The binder covers a mostly helical surface of a bacterial DUF2383 domain-containing protein. An exposed aromatic patch lies at its center, with charged and polar side chains around the rim.

Target sequence: MTNSNLSSGSTDDSTNIGGRSDEATRQLNSFLRGEISAAETYRMAIEKVSDADKSHAANLGLLREIQAEHGRAAQAIRDRIRELGGEPSDSSGAWGAWAKFTQGTANLFGDASSLKSLKEGEEHGLKDYQEGLDDIDATSADLVSNQLIPAQQRHINLLDQLINSVGRA

Starting minibinder, 75 residues: MSEAERFAAARRLIEEIEAILEAHIDDVESIRRGPERERFRELLAQIDALLGPEEQRKLTLEERIAVELARELVQ

This is the structural model for those sequences.
């Protein structure tokens, strides 16, 4: 039995995936870990606000809707990874570690600070999608360009509006 | 060592950083107070020996975030 895993990759074993979708799957899994991290970050932010001040019920509804959109984005990416024959990640990876580290080192007082942190996360997610477009197949790039990037921009705009309204109150 | 081999080796080191971060996901700051801080210093030194700054910019954004976080935690 030869050890083809040590070679530079010209093997007949490639018939199971058809071509070089490994790079696309790796990038899609990085996107997925970002969406898992985003959903968890919104969940924690919502719990913090809910525990401290129930007068912000309308803002919580909006944050819950954005959280749900991240959950749907994660599912769309999982489905795409499976279509490519890959295995979806279950973790938030380095994205999750970064999100928790920045929350722990940011001195978060009041709703405006929490909203700004969420917006920064959305901006990182937008950058991740934009940088990663060239590393994925055309069908996946259509998903990212037509659905996921517009959703990220929408979330950034909504958070800006919330930050401005809290700052005026 | 070829460029491809250097990137593959660096990515394996980054995977170890990511595994350590995942093991401490509930209190990432605790790495500063434990033995993994020194392990991060070792991993970062090896990554820097394999890839210069321009080459590190070619890593994925998530990989760059993992490296940046490790650098913050060793300070």

The patch consists of target Trp95, Ala97, Trp98 and Phe101. Binder helix 5 lies across it, while helix 1, helix 2 and the loop between them meet the side formed by target Ala97, Lys100 and Phe101. All structures and effects on binding here are computed, reflecting how a predictive model judges the interface rather than any measurement. Replacements are always in the binder, and each mutant is built on and compared with the running best, initially the starting design.

## Mutant 1

Glu22Gln/Ile65Leu is predicted to diminish binding sharply. In the starting design, Glu22 on helix 1 only grazes target Ser91 and Gly93, while Ile65 on helix 5 rests against target Trp95 and Trp98. The mutant cannot be placed reliably. Leucine branches farther from the backbone and may fit the tryptophans poorly, though the two replacements cannot be separated.

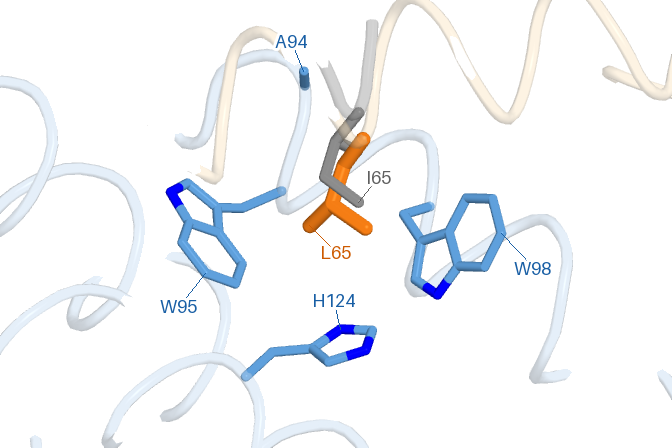
Ile65Leu beside target Trp95 and Trp98, with the old side chain gray, the new one orange and target residues blue. Each close-up shows one of several predicted models, with close polar atoms joined by dashes; some don't hold up in repeat predictions, and the text doesn't count them.

## Mutant 2

With Leu21Asn/Leu73Phe, the modelled interface deteriorates greatly. Both positions keep their partners, 21 on target Ala97 and 73 on target Phe101. However, binder Ile25 leaves target Gly96, Asp26 loses its salt bridge to target Lys100, and Glu62 stops packing against target Arg33. A polar amide on a nonpolar spot, or a bulkier ring, may shift the binder.

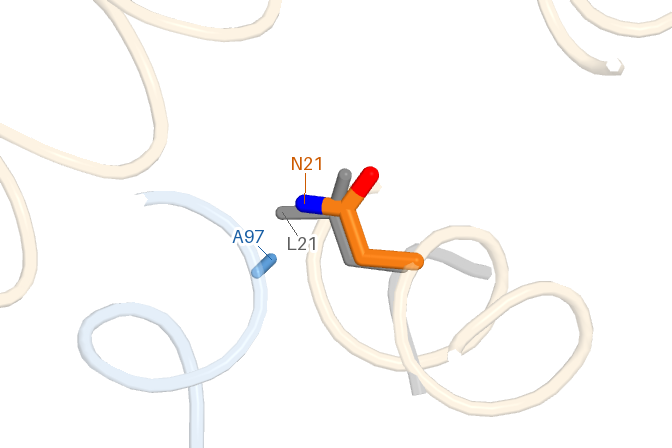
Leu21Asn next to target Ala97.

## Mutant 3

Ile25Trp/Leu61Trp/Glu62Leu is far inferior by the score, and its binding mode is uncertain. Loop residue Ile25 normally covers target Gly96, Ala97 and Lys100, and Leu61 meets target Trp95, Lys127 and Asp128, so tryptophans could crowd either site. Leucine at 62 cannot reproduce the glutamate's hydrogen bond to target Ser30 or its salt bridge to target Arg33.

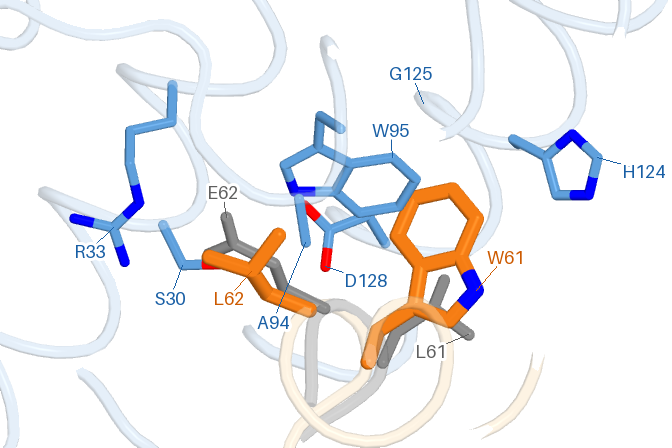
Leu61Trp/Glu62Leu, overlaid on the earlier pose, near target Ser30, Arg33, Trp95 and Asp128.

## Mutant 4

Val28Pro/Glu63Met/Glu72Arg is predicted to boost binding and becomes the running best. Glu72 touches only target Phe101, whereas Arg72 also reaches target Trp98, plausibly because its long chain and flat cationic tip suit aromatic rings. In helix 2, Pro28 keeps target Ala97 and trades Phe101 for Lys100. Position 63 has no lasting target contact either way.

Binder Glu22 gains a hydrogen bond to target Ser91, and Ile25 exchanges target Lys100 for Gly93. Glu62 gives up its packing on target Arg33 and its bond to the target Ala94 backbone.

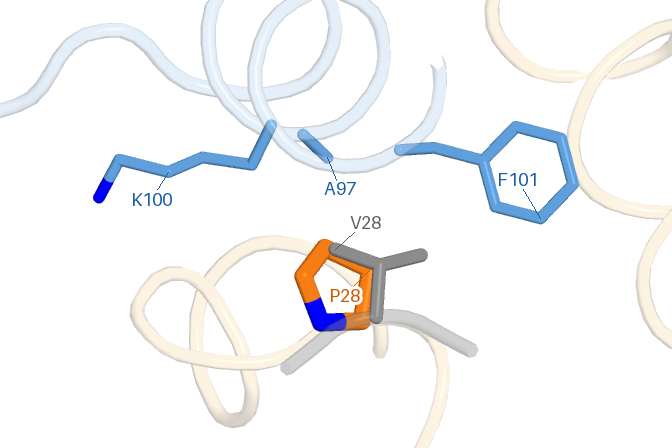
Val28Pro with target Ala97, Lys100 and Phe101.

## Mutant 5

Ile65Phe/Leu69Phe is computed to be highly unfavorable. Ile65 and Leu69 lie over the heart of the patch, the latter touching target Ala97, Trp98 and Phe101. No dependable pose emerges with the phenylalanines, suggesting that there is too little room for two more rings.

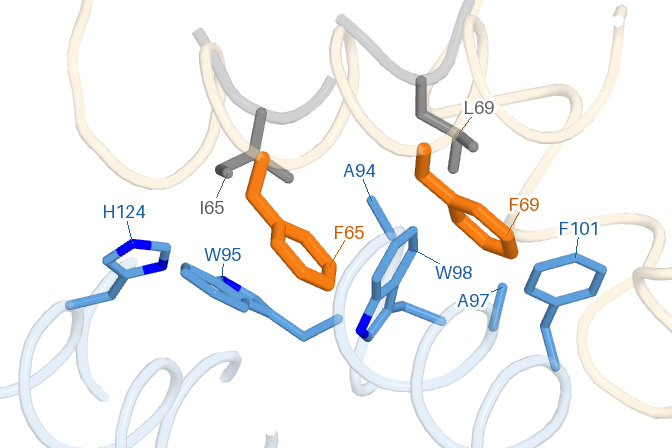
Ile65Phe/Leu69Phe facing target Trp95, Ala97, Trp98 and Phe101.

## Mutant 6

Glu22Arg/Arg32His/Ile65Leu is predicted to be strongly deleterious, with no trustworthy placement. Arginine reverses the charge of the side chain that bonds to target Ser91, while Arg32 in helix 2 only brushes target Phe101. Ile65Leu, shared with mutant 1, is a suspect, although it has not appeared alone.

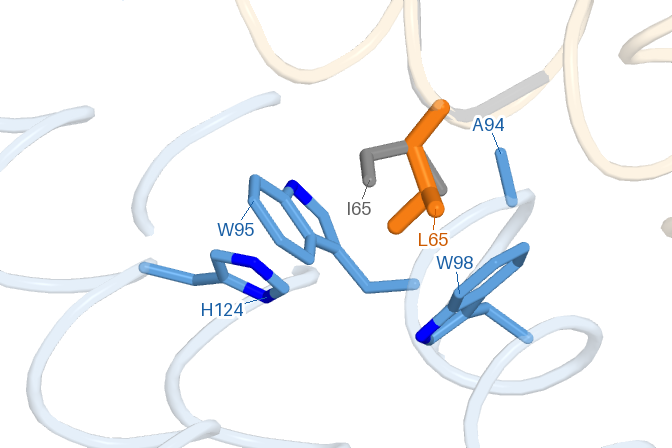
Ile65Leu, superposed on the earlier pose, by target Trp95 and Trp98.

## Mutant 7

The modelled interface improves with Ile14Val/Glu29Arg, and both replacements are carried forward. Like the glutamate, Arg29 in helix 2 lies against target Phe101, but it also donates a hydrogen bond to that residue's backbone. This is the likelier source of the gain, as position 14 stays off the interface, though an internal effect of valine remains possible.

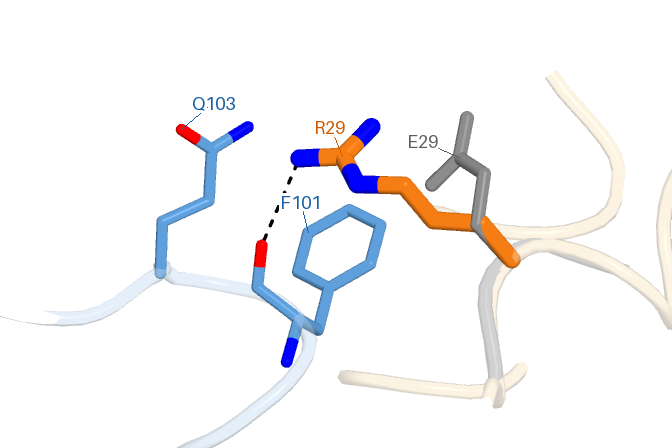
Glu29Arg near target Phe101 and Gln103.

## Mutant 8

Val14Ile/Arg72Glu, which restores two starting residues, is inferior by the score. Position 14 again makes no steady contact. Glu72 retains target Phe101 but loses Trp98, supporting the inference that arginine helps by spanning both rings.

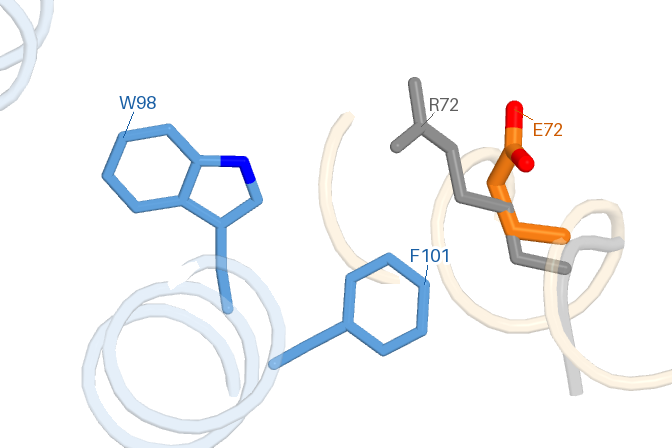
Arg72Glu beside target Trp98 and Phe101.

## Mutant 9

A steep fall in predicted binding follows Glu62Ser/Arg64Lys/Arg72Leu, and the model finds no convincing arrangement. Serine cannot supply the salt bridge to target Arg33. Lysine keeps the charge with which Arg64 pairs with target Glu131, but changes its geometry, and leucine lacks the reach of Arg72. Any of these could contribute.

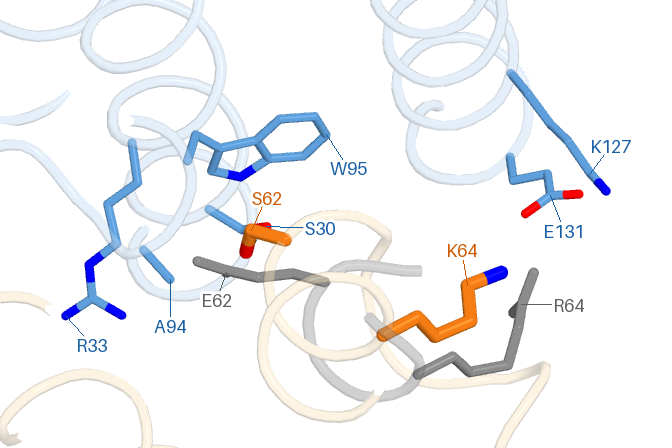
Glu62Ser/Arg64Lys with target Ser30, Arg33, Lys127 and Glu131.

## Mutant 10

Ile25Tyr/Glu68Gln is computed to be unfavorable. Gln68 stays on target Trp98, as the glutamate does. Tyr25 keeps target Gly96 and picks up Lys100, but leaves Gly93 and Ala97. Binder Glu22 loses its bond to target Ser91, and Asp26 its salt bridge, while Glu62 shifts its packing from target Ser30 to Ala94 and bonds to that backbone. The ring may be too bulky for this flat stretch.

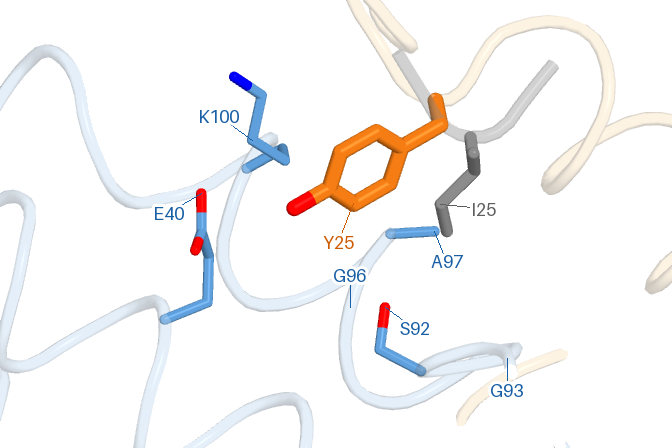
Ile25Tyr near target Gly93, Gly96, Ala97 and Lys100.

## Mutant 11

Asp26Asn/Glu62Arg is predicted to diminish binding severely and leaves the pose unresolved. Asparagine removes the loop's charge pairing with target Lys100. Arginine at 62 would put a positive charge beside target Arg33, probably turning attraction into repulsion.

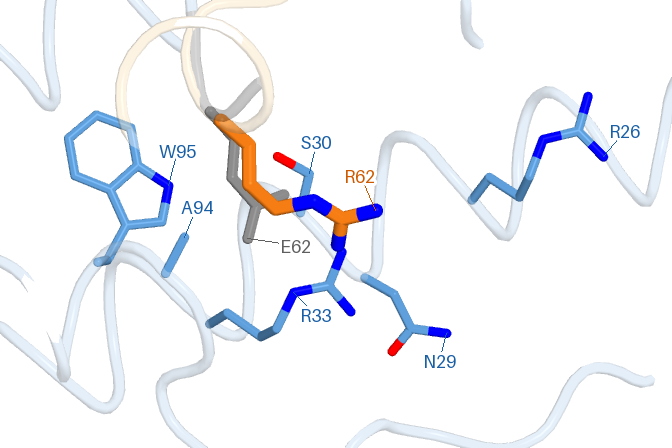
Glu62Arg, mapped onto the earlier pose, near target Ser30, Arg33 and Trp95.

## Mutant 12

By the score, Pro28Trp/Ala66Tyr/Leu73Tyr is much inferior. Three large rings replace smaller side chains: Pro28 sits against target Ala97 and Lys100, Ala66 skims target Ala94, and Leu73 meets target Phe101. Crowding is a reasonable guess, but without a credible pose it cannot be located.

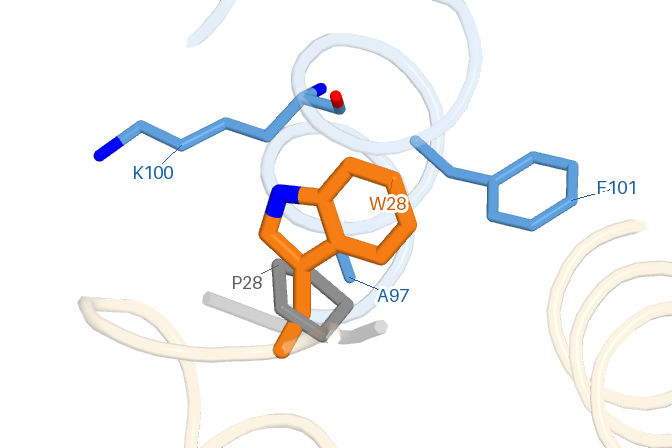
Pro28Trp, laid over the earlier pose, with target Ala97, Lys100 and Phe101.

## Mutant 13

The modelled interface deteriorates markedly with Asp26Asn/Arg72Tyr. Asn26 makes only glancing contact with target Lys100, so the salt bridge is gone. Tyr72 still touches target Trp98 and Phe101, and binder Leu61 even adds target His124. The contacts hardly explain so large a drop, though arginine's charge may matter as well as its reach.

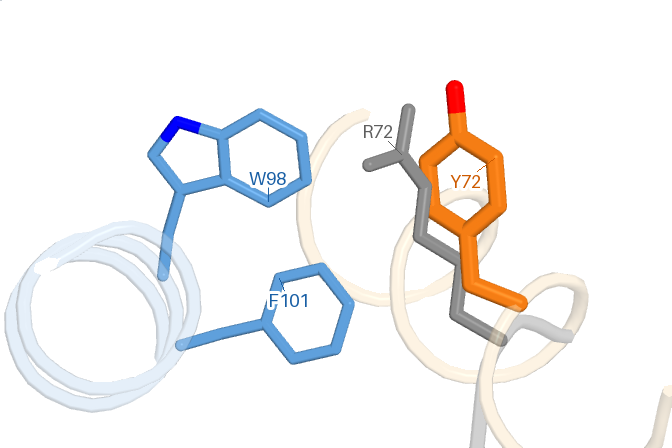
Arg72Tyr against target Trp98 and Phe101.

## Mutant 14

Phe7Ile/Asp26Pro is predicted to be beneficial and takes over as the running best. Position 7 in helix 1 has no persistent target contact. Pro26 also gives up the salt bridge to target Lys100, while neighboring Pro28 gains target Phe101. That bridge therefore appears dispensable, and its loss alone is unlikely to explain mutants 11 and 13. Proline may stiffen the loop in a useful shape, although Ile7 could share the credit.

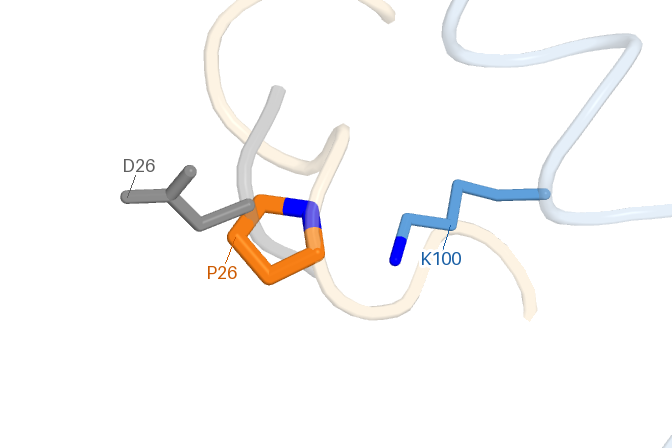
Asp26Pro beside target Lys100.

## Mutant 15

Glu62Ala/Ile65Ala/Leu73His is computed to be very unfavorable, and no reliable complex results. The alanines strip away the polar links to target Ser30 and Arg33 and most of the side chain covering target Trp95, Trp98 and now His124. Histidine also brings polarity to a nonpolar contact with target Phe101.

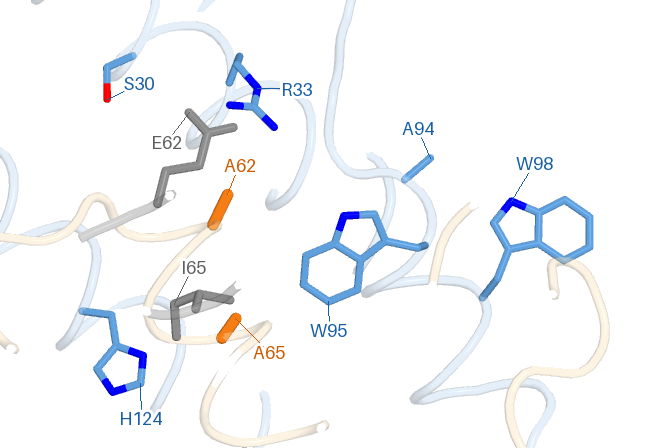
Glu62Ala/Ile65Ala facing target Ser30, Arg33, Trp95, Trp98 and His124.

## Mutant 16

Ile65Val/Leu73Phe is predicted to be strongly deleterious. Valine, one carbon shorter, keeps both target tryptophans but no longer reaches target His124. Phe73 remains on target Phe101, while binder Pro28 loses that ring. A looser core or a displaced ring could be responsible, and Leu73Phe also features in the large decline of mutant 2.

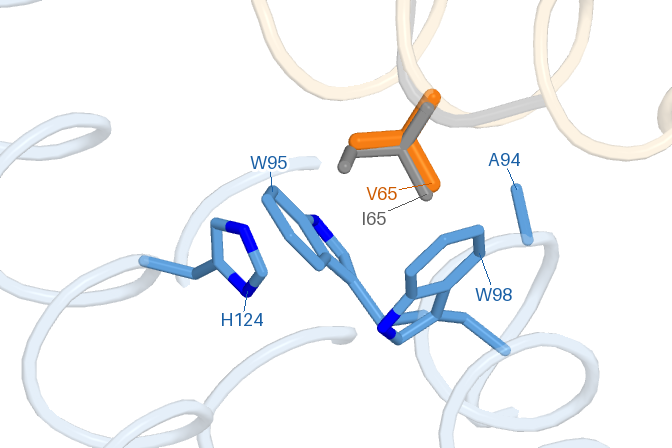
Ile65Val with target Trp95, Trp98 and His124.

## Mutant 17

With Pro26Trp/Arg64Asn, predicted binding diminishes substantially. Trp26 packs against target Lys100 more fully than proline does, but binder Pro28 slips off target Phe101. Asn64 leaves the interface, ending both the salt bridge to target Glu131 and the like-charge approach to target Lys127. Losing that bridge, or the proline's constraint on the loop, may outweigh the gains.

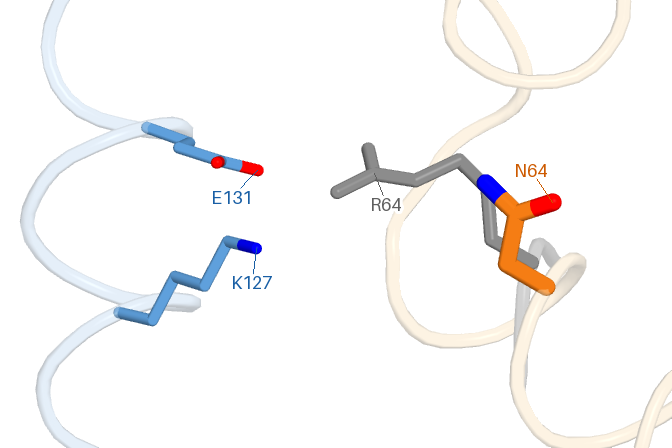
Arg64Asn near target Lys127 and Glu131.

## Mutant 18

Leu61Tyr/Leu69Met is inferior by the score. Tyr61 keeps leucine's partners, adds target Glu131 and hydrogen-bonds to target His124. Met69 retains target Ala97, Trp98 and Phe101, and binder Pro26 settles against target Lys100. Yet binder Leu21, Ile25 and Glu68 lose target Ala97, Gly93 and Trp98, respectively. Extra contact at the rim seems to come at the expense of fit elsewhere.

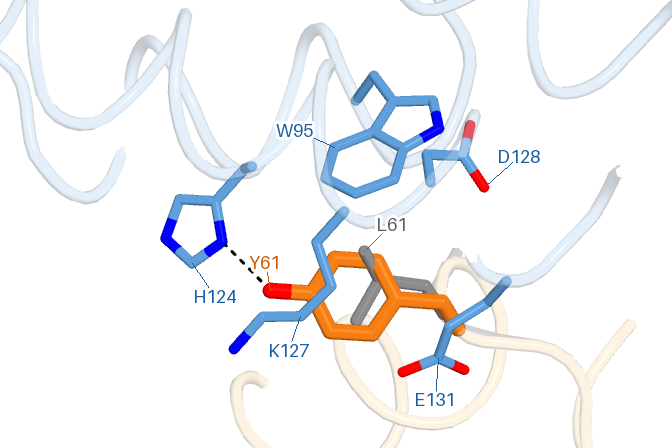
Leu61Tyr among target Trp95, His124, Lys127, Asp128 and Glu131.

## The resulting design

Mutant 14 is the overall best, far superior to the start by the score and with a confidently modelled interface. It carries Phe7Ile/Ile14Val/Asp26Pro/Val28Pro/Glu29Arg/Glu63Met/Glu72Arg.

Final sequence: MSEAERIAAARRLVEEIEAILEAHIPDPRSIRRGPERERFRELLAQIDALLGPEEQRKLTLEMRIAVELARRLVQ

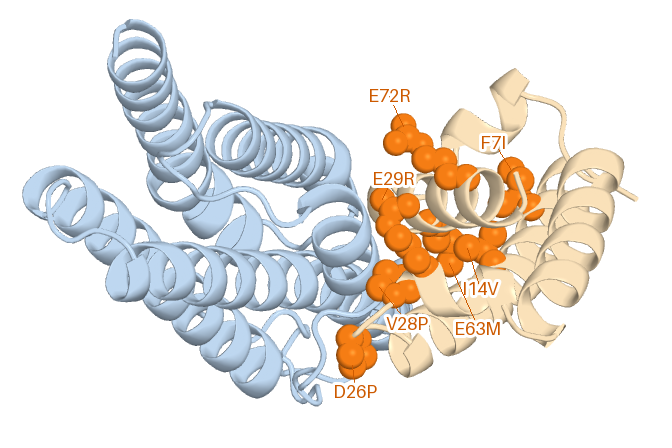
The final complex, with the target pale blue, the binder pale orange and side chains that differ from the start as orange spheres.

## What the target wants

Every mutant combines replacements, so preferences at single positions are inferences. The predictions favor medium-sized aliphatic side chains over the target's aromatic patch and its flanks: binder Leu21, Ile25, Leu61, Ile65, Leu69 and Leu73. Ile65 looks especially shape-sensitive, since every mutant with leucine, phenylalanine, alanine or valine there is predicted to bind much more weakly.

At the patch's edge, they favor Arg72 spanning target Trp98 and Phe101, and Arg29 bonding to the Phe101 backbone. At the rim, they favor keeping the acid Glu62 for target Ser30 and Arg33, the base Arg64 for target Glu131, and Glu22 for target Ser91. Prolines at 26 and 28 suit the loop and adjoining helix, where a salt bridge to target Lys100 appears unnecessary.

The predictions argue against shrinking position 65, removing or reversing the charge at 62, and adding aromatic bulk to the interface. Every mutant that introduces an aromatic side chain fares worse in the model, even when the new ring gains contacts.